# Sequential redesign of a nanobody against a DUF1292 domain-containing protein

The target is the DUF1292 domain-containing protein from Ezakiella, possibly one domain of the full protein.

Target sequence: MPESLAVFNESGEATNYLVQARFDLNGQEYIAISSAEDLSDELLFLRVEIDGSGNTIYTEPFPMETRKLEEKYKSIKKLLN

Starting nanobody, numbered sequentially along the chain shown: QVQLVESGGGLVQPGGSLRLSCAASGFLLRNKFVSWVRQAPGEGFEWVSSISTDGTVLDGDSAKGRFTTSRDDAKNTLYLQMSNLQPEDTGVYYCATGSANSKYIYLDSWGQGTQVTVSS

Every structure and binding outcome described here is a computed prediction; none has been measured in a laboratory.

## I105→V

The first candidate carries a single swap in the binding loop CDR3, I105→V, made on the starting design, which serves as the first reference. The swap is predicted to destabilize the complex with the target, by a plain margin. In the reference, I105 forms a backbone-to-backbone hydrogen bond with the target's F8 and rests its side chain against the same residue. V105 keeps both contacts, so the contact pattern alone does not explain the loss. Valine is slightly smaller than isoleucine, and may fill the space beside F8 less well. The reference stands.

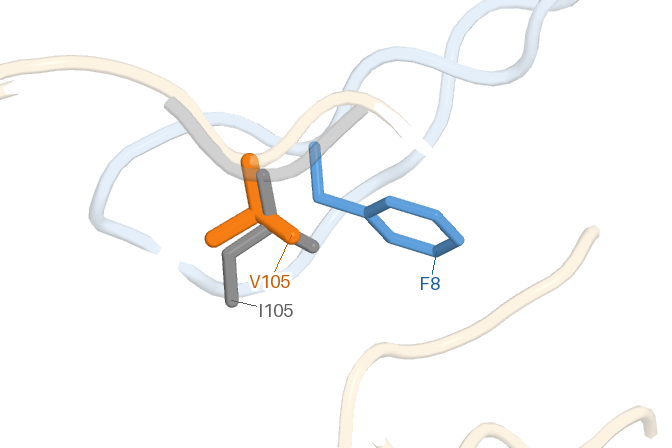
Close-up of I105→V beside the target's F8, with the old side chain in gray, the new one in orange and the target's residue in blue. In every panel, a dashed line is a polar contact in that particular model; only those that persist from model to model count as bonds in the text.

## S102→F, Y106→H and L107→K

This candidate combines three CDR3 swaps on the unchanged reference: S102→F, Y106→H and L107→K. The triple variant is predicted to be strongly destabilizing for binding. Before the change, S102 makes little contact with the target's E10. Y106 lies against the target's L5, V7, L46 and Y58, while L107 shares a backbone hydrogen bond with A6 and presses on F8. With the swaps in place, the model gives no reliable placement for any of the three new residues. Lysine's charge is probably a poor match for the nonpolar F8, but the three effects cannot be separated. The reference stays as it was.

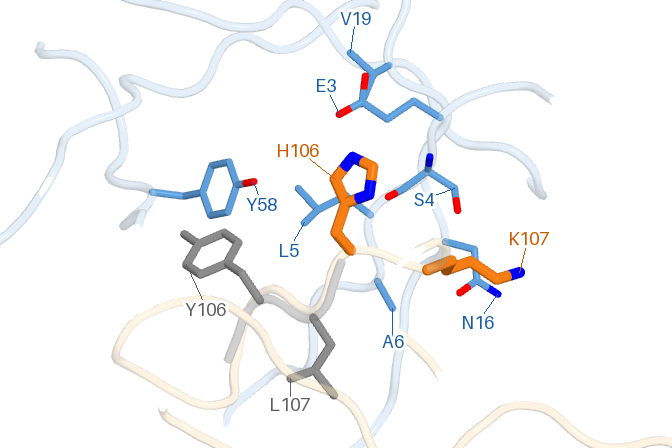
Close-up of Y106→H and L107→K, the variant laid onto the earlier design's pose, near target residues including L5, A6 and Y58.

## S99→W and Y104→I

Here two CDR3 swaps are made together, S99→W and Y104→I. For this double mutant, target binding is predicted to be greatly diminished. In the reference, the side chain of S99 hydrogen-bonds to the backbone of the target's T56 and touches I57, while Y104 covers V7 and N9. Neither W99 nor I104 can be placed with confidence. Tryptophan is far larger than serine and may not fit where S99 sits, though Y104→I could equally be responsible. Neither swap is carried forward.

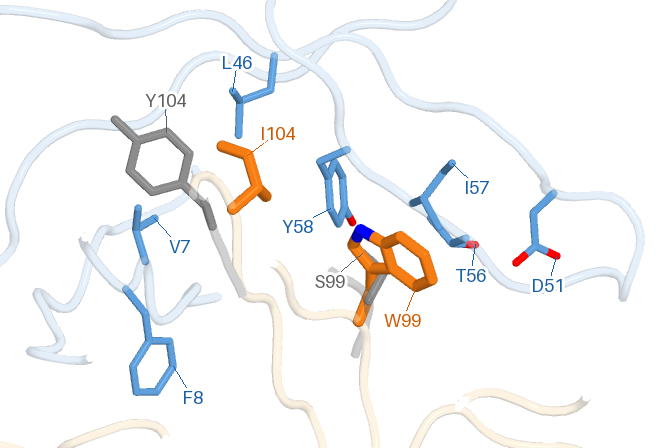
Close-up of Y104→I and S99→W, with target residues including V7, T56, I57 and Y58.

## Y104→R and Y106→L

The next candidate pairs two CDR3 swaps, Y104→R and Y106→L, on the same reference. Its predicted affinity is about the same as the reference's. Y104 lies against the target's V7 and N9; R104 instead contacts V7, L44 and E60, and forms a salt bridge with E60. L106 keeps the contacts with V7 and Y58 but gives up those with L5 and L46. Elsewhere, the binder's N101 gains hydrogen bonds to E60 and to the backbone of Y58, while D108 loses its hydrogen bond to Y58. The new charge pairing with E60 may offset the contacts given up. With no predicted gain, the reference is retained.

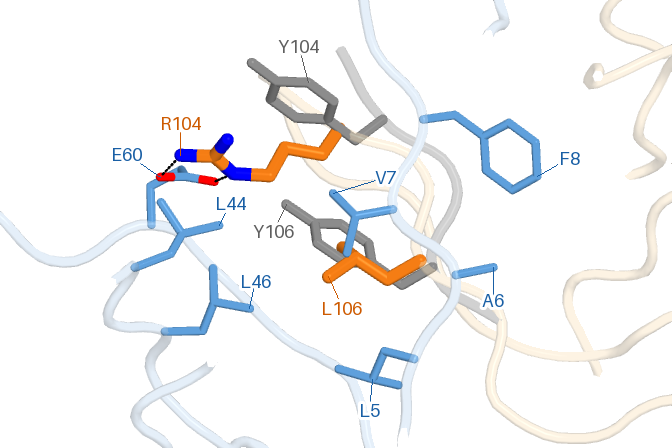
Close-up of Y106→L and Y104→R, with target residues including V7, L44, L46 and E60.

## D54→S

A single swap in CDR2, D54→S, is made on the starting design, still the reference. The interaction made by this variant is predicted to lose strength, plainly though not drastically. Neither D54 nor S54 has a steady contact with the target. The one listed difference lies elsewhere: the framework residue W110 no longer rests against the target's F8. The contacts do not show how a swap at position 54 would cause this, so the result remains unexplained. The swap is set aside.

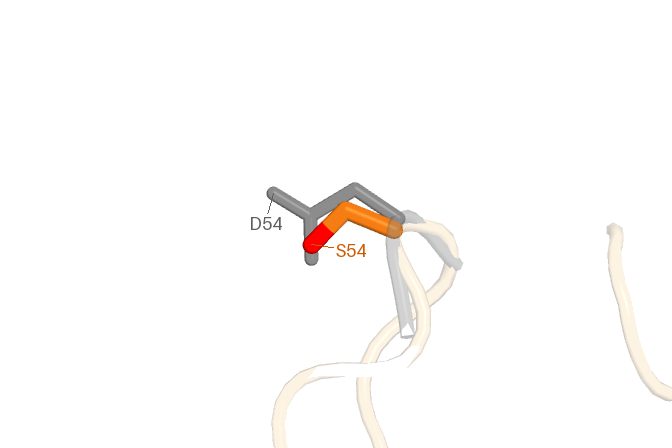
Close-up of D54→S, where no target residue is close enough to be drawn.

## D108→Y

This candidate makes one swap near the end of CDR3, D108→Y. In our computational screen, it is predicted to weaken binding by a large margin. In the reference, D108 hydrogen-bonds to the target's Y58. Y108 has no dependable position in the model. Tyrosine is bulkier and uncharged, yet it can still form hydrogen bonds, so the contacts do not settle why it fares so poorly. The reference keeps D108.

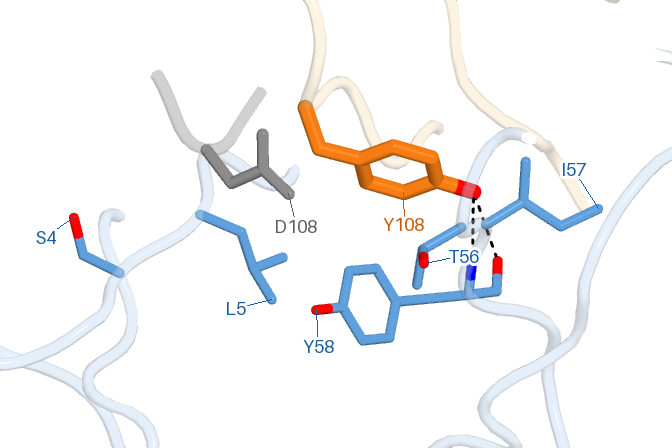
Close-up of D108→Y, with target residues including L5, I57 and Y58.

## D108→W

The same position is changed again, this time by D108→W alone. This swap is predicted to stabilize the complex with the target, by a plain margin. D108's hydrogen bond to the target's Y58 gives way to broad contact between W108 and the target's L44, L46, Y58 and E60. The pose also shifts. The binder's K32 and K103 gain salt bridges with E60 and D38, and Y104 reaches S35, while N31 loses its backbone hydrogen bond to N55. Tryptophan's large aromatic surface probably suits the two leucines. The candidate becomes the new reference, so W108 is carried forward.

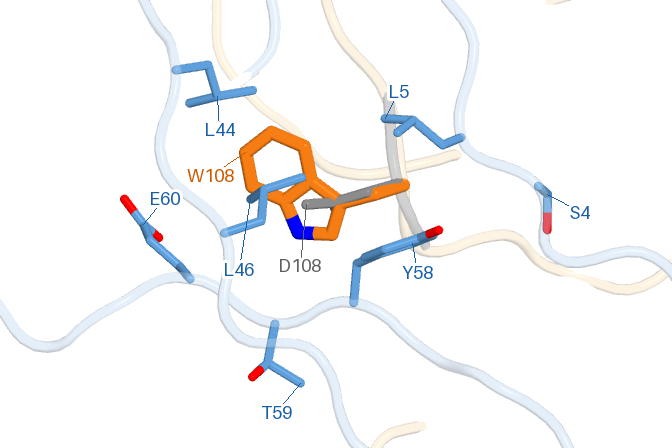
Close-up of D108→W, the old binder laid onto the new pose, with target residues including L44, L46, Y58 and E60.

## S102→T, K103→R and L107→I

Three CDR3 swaps are made together on the W108 reference: S102→T, K103→R and L107→I. The combination is predicted to be strongly destabilizing for binding. In the reference, S102 has only slight contact with the target's E10, K103 forms a salt bridge with D38, and L107 combines a backbone hydrogen bond with A6 and side-chain contact with F8. The modelled placement of all three replacements is unreliable. Each swap is chemically mild, arginine even keeping lysine's positive charge, so the contacts do not reveal which one matters. The reference is unchanged.

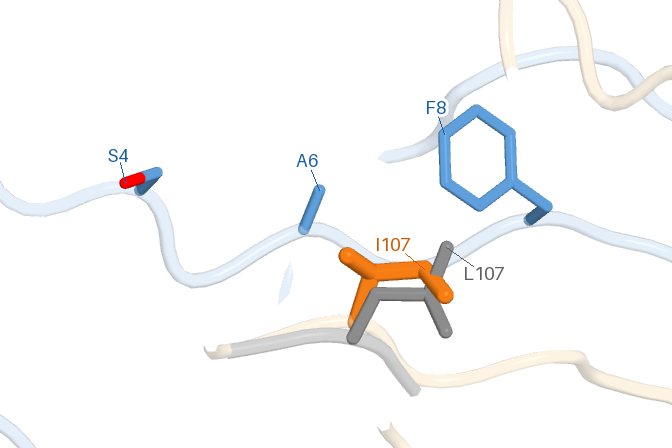
Close-up of L107→I, the variant laid onto the earlier design's pose, beside the target's S4, A6 and F8.

## S102→I

A single CDR3 swap, S102→I, is now made on the W108 reference. For this mutant, target binding is predicted to be preserved, at about the reference level. Both S102 and I102 touch the target's E10 only lightly, and the one listed gain is contact between the binder's Q112 and the target's M1. A side chain with so little contact probably has little influence in this pose. The swap offers no predicted advantage and is not kept.

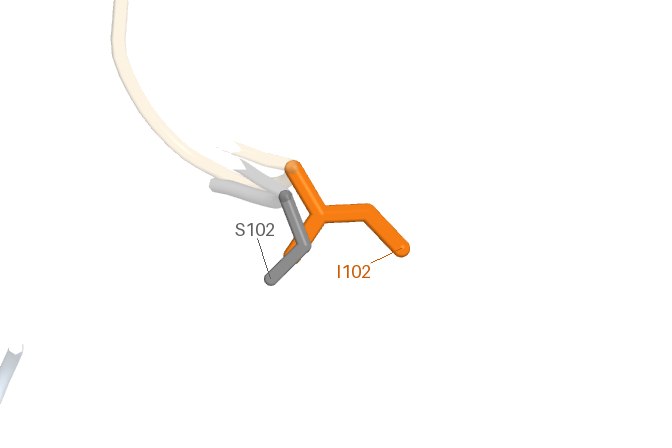
Close-up of S102→I, where no target residue is close enough to be drawn.

## W108→A

This candidate trims one CDR3 side chain, W108→A. Predicted affinity is greatly diminished against the reference. W108 lies across the target's L44, L46, Y58 and E60, whereas A108 cannot be placed with confidence. Alanine is small and has no aromatic ring, so the likely cost is the surface that tryptophan supplied. Because this is a lone swap, the predicted loss can be assigned to position 108. W108 stays in the reference.

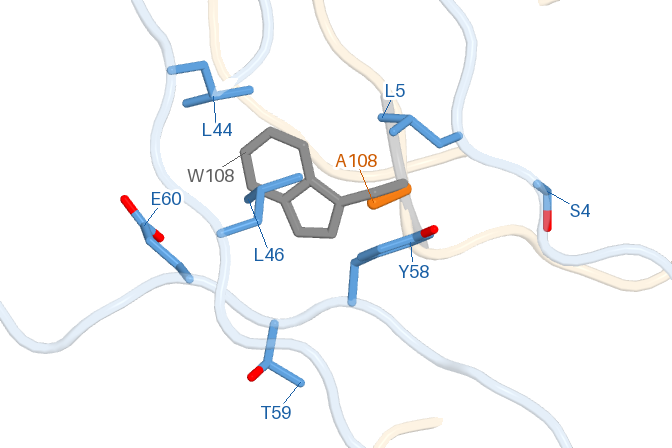
Close-up of W108→A, the variant laid onto the earlier design's pose, with target residues including L44, L46, Y58 and E60.

## L107→W and W108→F

Two neighboring CDR3 residues change together, L107→W and W108→F. The interaction made by this variant is predicted to lose much of its strength against the reference. L107 had held its backbone hydrogen bond with the target's A6 and its contact with F8, and W108 had covered L44, L46, Y58 and E60. Neither new residue settles into a trustworthy position. The much larger tryptophan may crowd position 107, but the pairing leaves the blame undivided. The reference carries on.

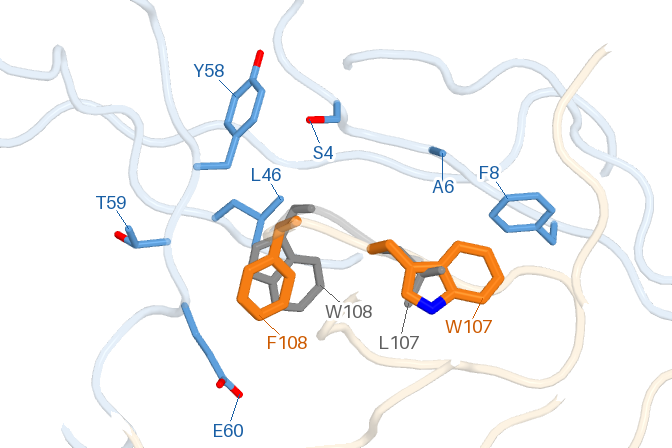
Close-up of W108→F and L107→W, the variant laid onto the earlier design's pose, with target residues including A6, F8, L46 and Y58.

## Y104→R, I105→P and W108→Q

This candidate makes three CDR3 swaps, Y104→R, I105→P and W108→Q. In our computational screen, the set is predicted to weaken binding severely. In the W108 reference, Y104 contacts the target's V7, N9, S35, E37, D38 and D41, with a hydrogen bond to E37. I105 keeps its backbone bond and side-chain contact with F8, and W108 covers the patch around L44 and L46. None of the replacements has a reliable modelled position. Glutamine is polar and lacks tryptophan's aromatic surface, a plausible part of the loss, but no single swap can be blamed. All three are dropped.

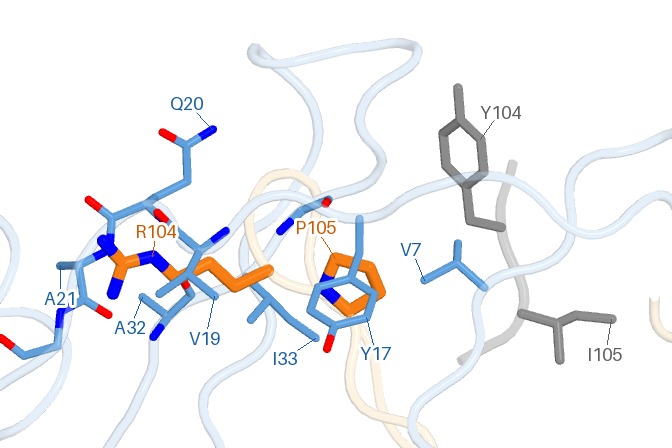
Close-up of Y104→R and I105→P, the variant laid onto the earlier design's pose, with target residues including V7, Y17, I33 and S34.

## S52→A, N101→T and W108→D

One CDR2 swap, S52→A, joins two in CDR3, N101→T and W108→D. Together they are predicted to destabilize the complex with the target by a large margin. S52 has no steady target contact, N101 hydrogen-bonds to the target's D41, and W108 spans L44, L46, Y58 and E60. The model does not place the three new residues dependably. The last swap restores the starting design's aspartate, whose charge is probably unsuited to the leucines that W108 covers in the shifted pose. The other two swaps still cloud the reading, and the reference is kept.

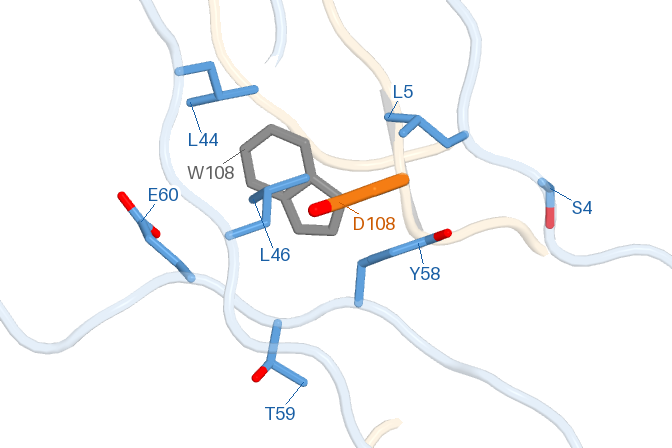
Close-up of W108→D, the variant laid onto the earlier design's pose, with target residues including L44, L46, Y58 and E60.

## Y104→N, I105→V and Y106→P

Three consecutive CDR3 residues change here: Y104→N, I105→V and Y106→P. The variant is predicted to be strongly destabilizing for binding. Y104 has its wide set of contacts from V7 to D41 on the target, I105 is bonded to F8 through the backbone, and Y106 touches V7, I33, S34 and L44 while hydrogen-bonding to the backbone of S35. No confident placement emerges for the new residues. Two aromatic side chains disappear at once, which probably removes much of the contact surface, though their shares cannot be separated. The reference remains in place.

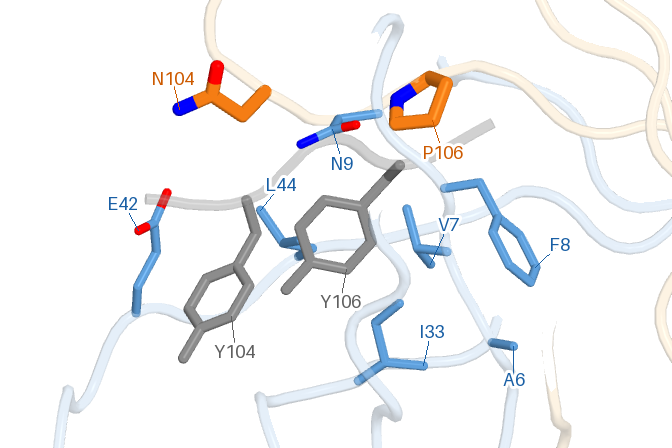
Close-up of Y106→P and Y104→N, with target residues including V7, N9, I33 and L44.

## Y106→K

This candidate isolates position 106 in CDR3 with the swap Y106→K. For this mutant, target binding is predicted to be greatly diminished. Y106 sits among the target's V7, I33, S34 and L44 and hydrogen-bonds to the backbone of S35. K106 cannot be positioned reliably. Lysine's positive charge is probably a poor match for the nonpolar V7, I33 and L44. Y106 is retained.

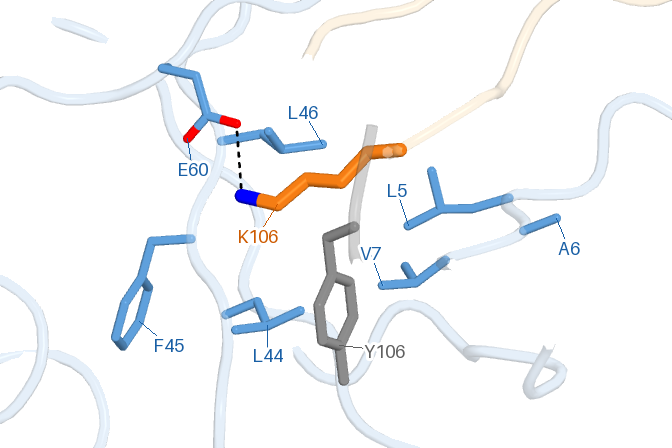
Close-up of Y106→K, with target residues including V7, L44, L46 and E60.

## D54→S, N101→G and Y104→W

The CDR2 swap D54→S returns, now with two CDR3 swaps, N101→G and Y104→W, on the W108 reference. Predicted affinity is plainly improved over that reference. Position 54 still has no steady target contact. N101 gives up its hydrogen bond to the target's D41, and G101 only grazes E60. W104 contacts V7, N9 and L44, a shorter list than Y104 had. The pose shifts again: N31 now touches G52 and hydrogen-bonds to S53, and K32 exchanges its salt bridge with E60 for one with D51. W104's broad aromatic surface may suit V7 and L44, but the gain belongs to the set. All three swaps enter the new reference.

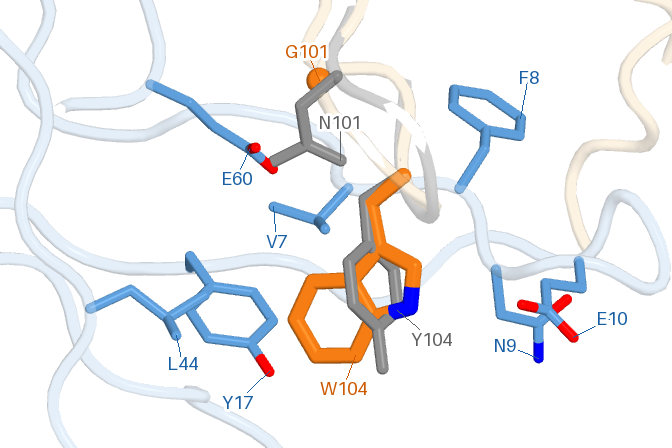
Close-up of Y104→W and N101→G, the old binder laid onto the new pose, with target residues including V7, N9, L44 and E60.

## S102→P

A lone CDR3 swap, S102→P, is made on the updated reference. The interaction made by this variant is predicted to lose strength by a large margin. In the new pose, S102 hydrogen-bonds to the target's E60 through both its backbone and its side chain; P102 has only faint contact there. N31, K103 and W104 also lose contacts with G52, E10 and L44, although I105 gains contact with F8. Proline has no side-chain hydroxyl, so it cannot replace serine's side-chain bond, a likely part of the loss. S102 is kept.

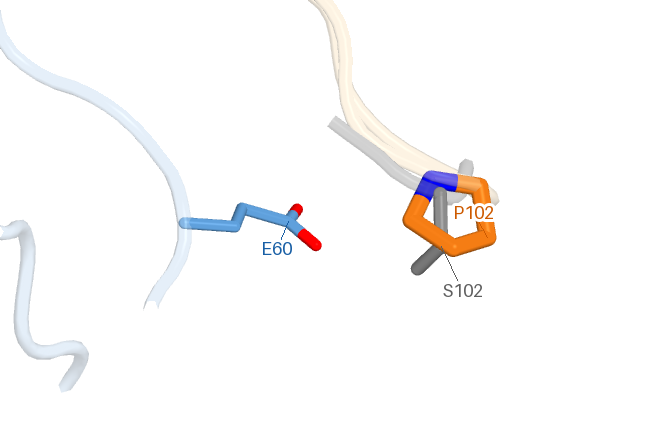
Close-up of S102→P beside the target's E60.

## F27→S and L107→I

This candidate joins a CDR1 swap, F27→S, to a CDR3 swap, L107→I. In our computational screen, the pair is predicted to strengthen binding by a plain margin. F27 makes slight contact with the target's S53 and N55, whereas S27 hydrogen-bonds to N55. I107 preserves L107's backbone hydrogen bond with A6 and its contact with F8. I105 gains contact with F8 as W110 loses it. A small polar serine probably suits N55 better than phenylalanine does, but the pair does not isolate either contribution. Both swaps are carried into the reference.

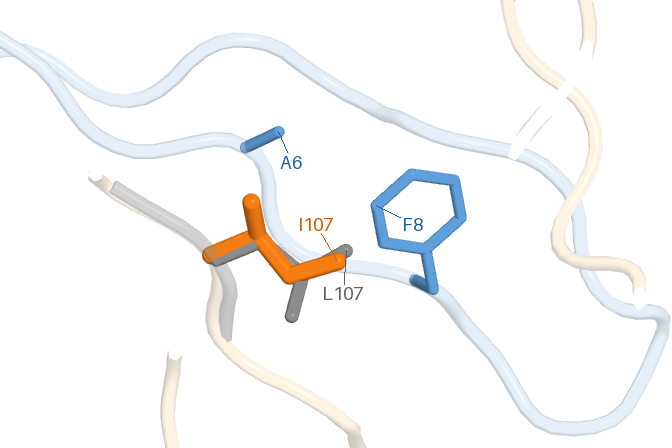
Close-up of L107→I beside the target's A6 and F8.

## N31→L

The next candidate makes one CDR1 swap, N31→L, on the reference that now includes S27 and I107. It is predicted to destabilize the complex with the target, by a plain margin. N31 touches the target's G52 and hydrogen-bonds to S53, while L31 has only slight contact with N55. S27 also loses its hydrogen bond to N55, and K32 its salt bridge with D51, though R30 gains contact with S53. Leucine's nonpolar side chain cannot replace asparagine's hydrogen bond, which probably contributes to the loss. N31 remains.

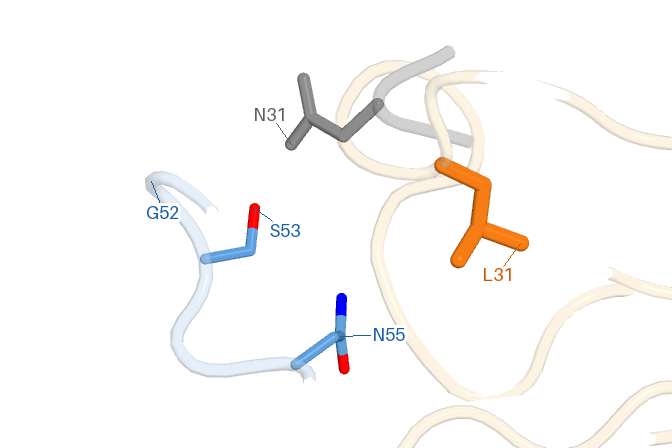
Close-up of N31→L, with the target's G52, S53 and N55.

## The final design

The best design overall is the reference that N31→L fails to improve. It carries F27→S, D54→S, N101→G, Y104→W, L107→I and D108→W, and is predicted to bind far better than the starting design.

Final nanobody sequence: QVQLVESGGGLVQPGGSLRLSCAASGSLLRNKFVSWVRQAPGEGFEWVSSISTSGTVLDGDSAKGRFTTSRDDAKNTLYLQMSNLQPEDTGVYYCATGSAGSKWIYIWSWGQGTQVTVSS

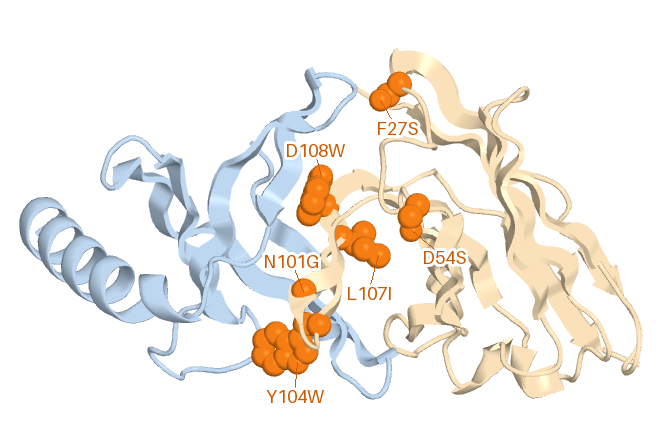
The whole final complex, with the target in pale blue, the binder in pale orange, and the side chains that differ from the start shown as orange spheres.

## What this target wants from a binder

The predictions favor a CDR3 that presents large, mostly nonpolar side chains to the target. Position 108 gives the clearest lesson. Tryptophan improves on aspartate, and cutting it back to alanine alone is costly. Tyrosine also fails there, so aromaticity by itself is not enough; phenylalanine, glutamine and a return to aspartate fail too, though only alongside other swaps. In the final model, W108 lies against the target's P2, L5, I57 and Y58.

At position 106, tyrosine is the safest choice. Lysine alone is strongly disfavored, while leucine is tolerated when paired with Y104→R. At 104, tryptophan belongs to a successful set, but its own share is unknown; arginine holds level in one pairing and fails in another combination. Positions 105 and 107 favor medium-sized nonpolar side chains, beside backbone hydrogen bonds to F8 and A6. Isoleucine is preferred to valine at 105. Isoleucine at 107 appears in both a failed and a successful combination, so its benefit remains uncertain.

The edge of the site asks for polar groups. N31 should stay polar to serve S53, and S27 and K32 complement N55 and D51 in the final model. S102 matters once it bonds to E60: proline is then strongly disfavored, although isoleucine is tolerated in the earlier pose. The value of a position can therefore change as the pose shifts. D54→S teaches the same caution, since it weakens the starting design alone yet later belongs to an improved set.

The framework residues V37, F45 and W47 also contact F8 in the final model, but no swap tests them. Overall, the predictions favor keeping W108 and Y106, preserving the backbone pairing of 105 and 107, and placing hydrogen-bonding or positively charged groups opposite S53, N55 and D51. They advise against lysine at 106, proline at 102 in the final pose, and shrinking the side chain at 108.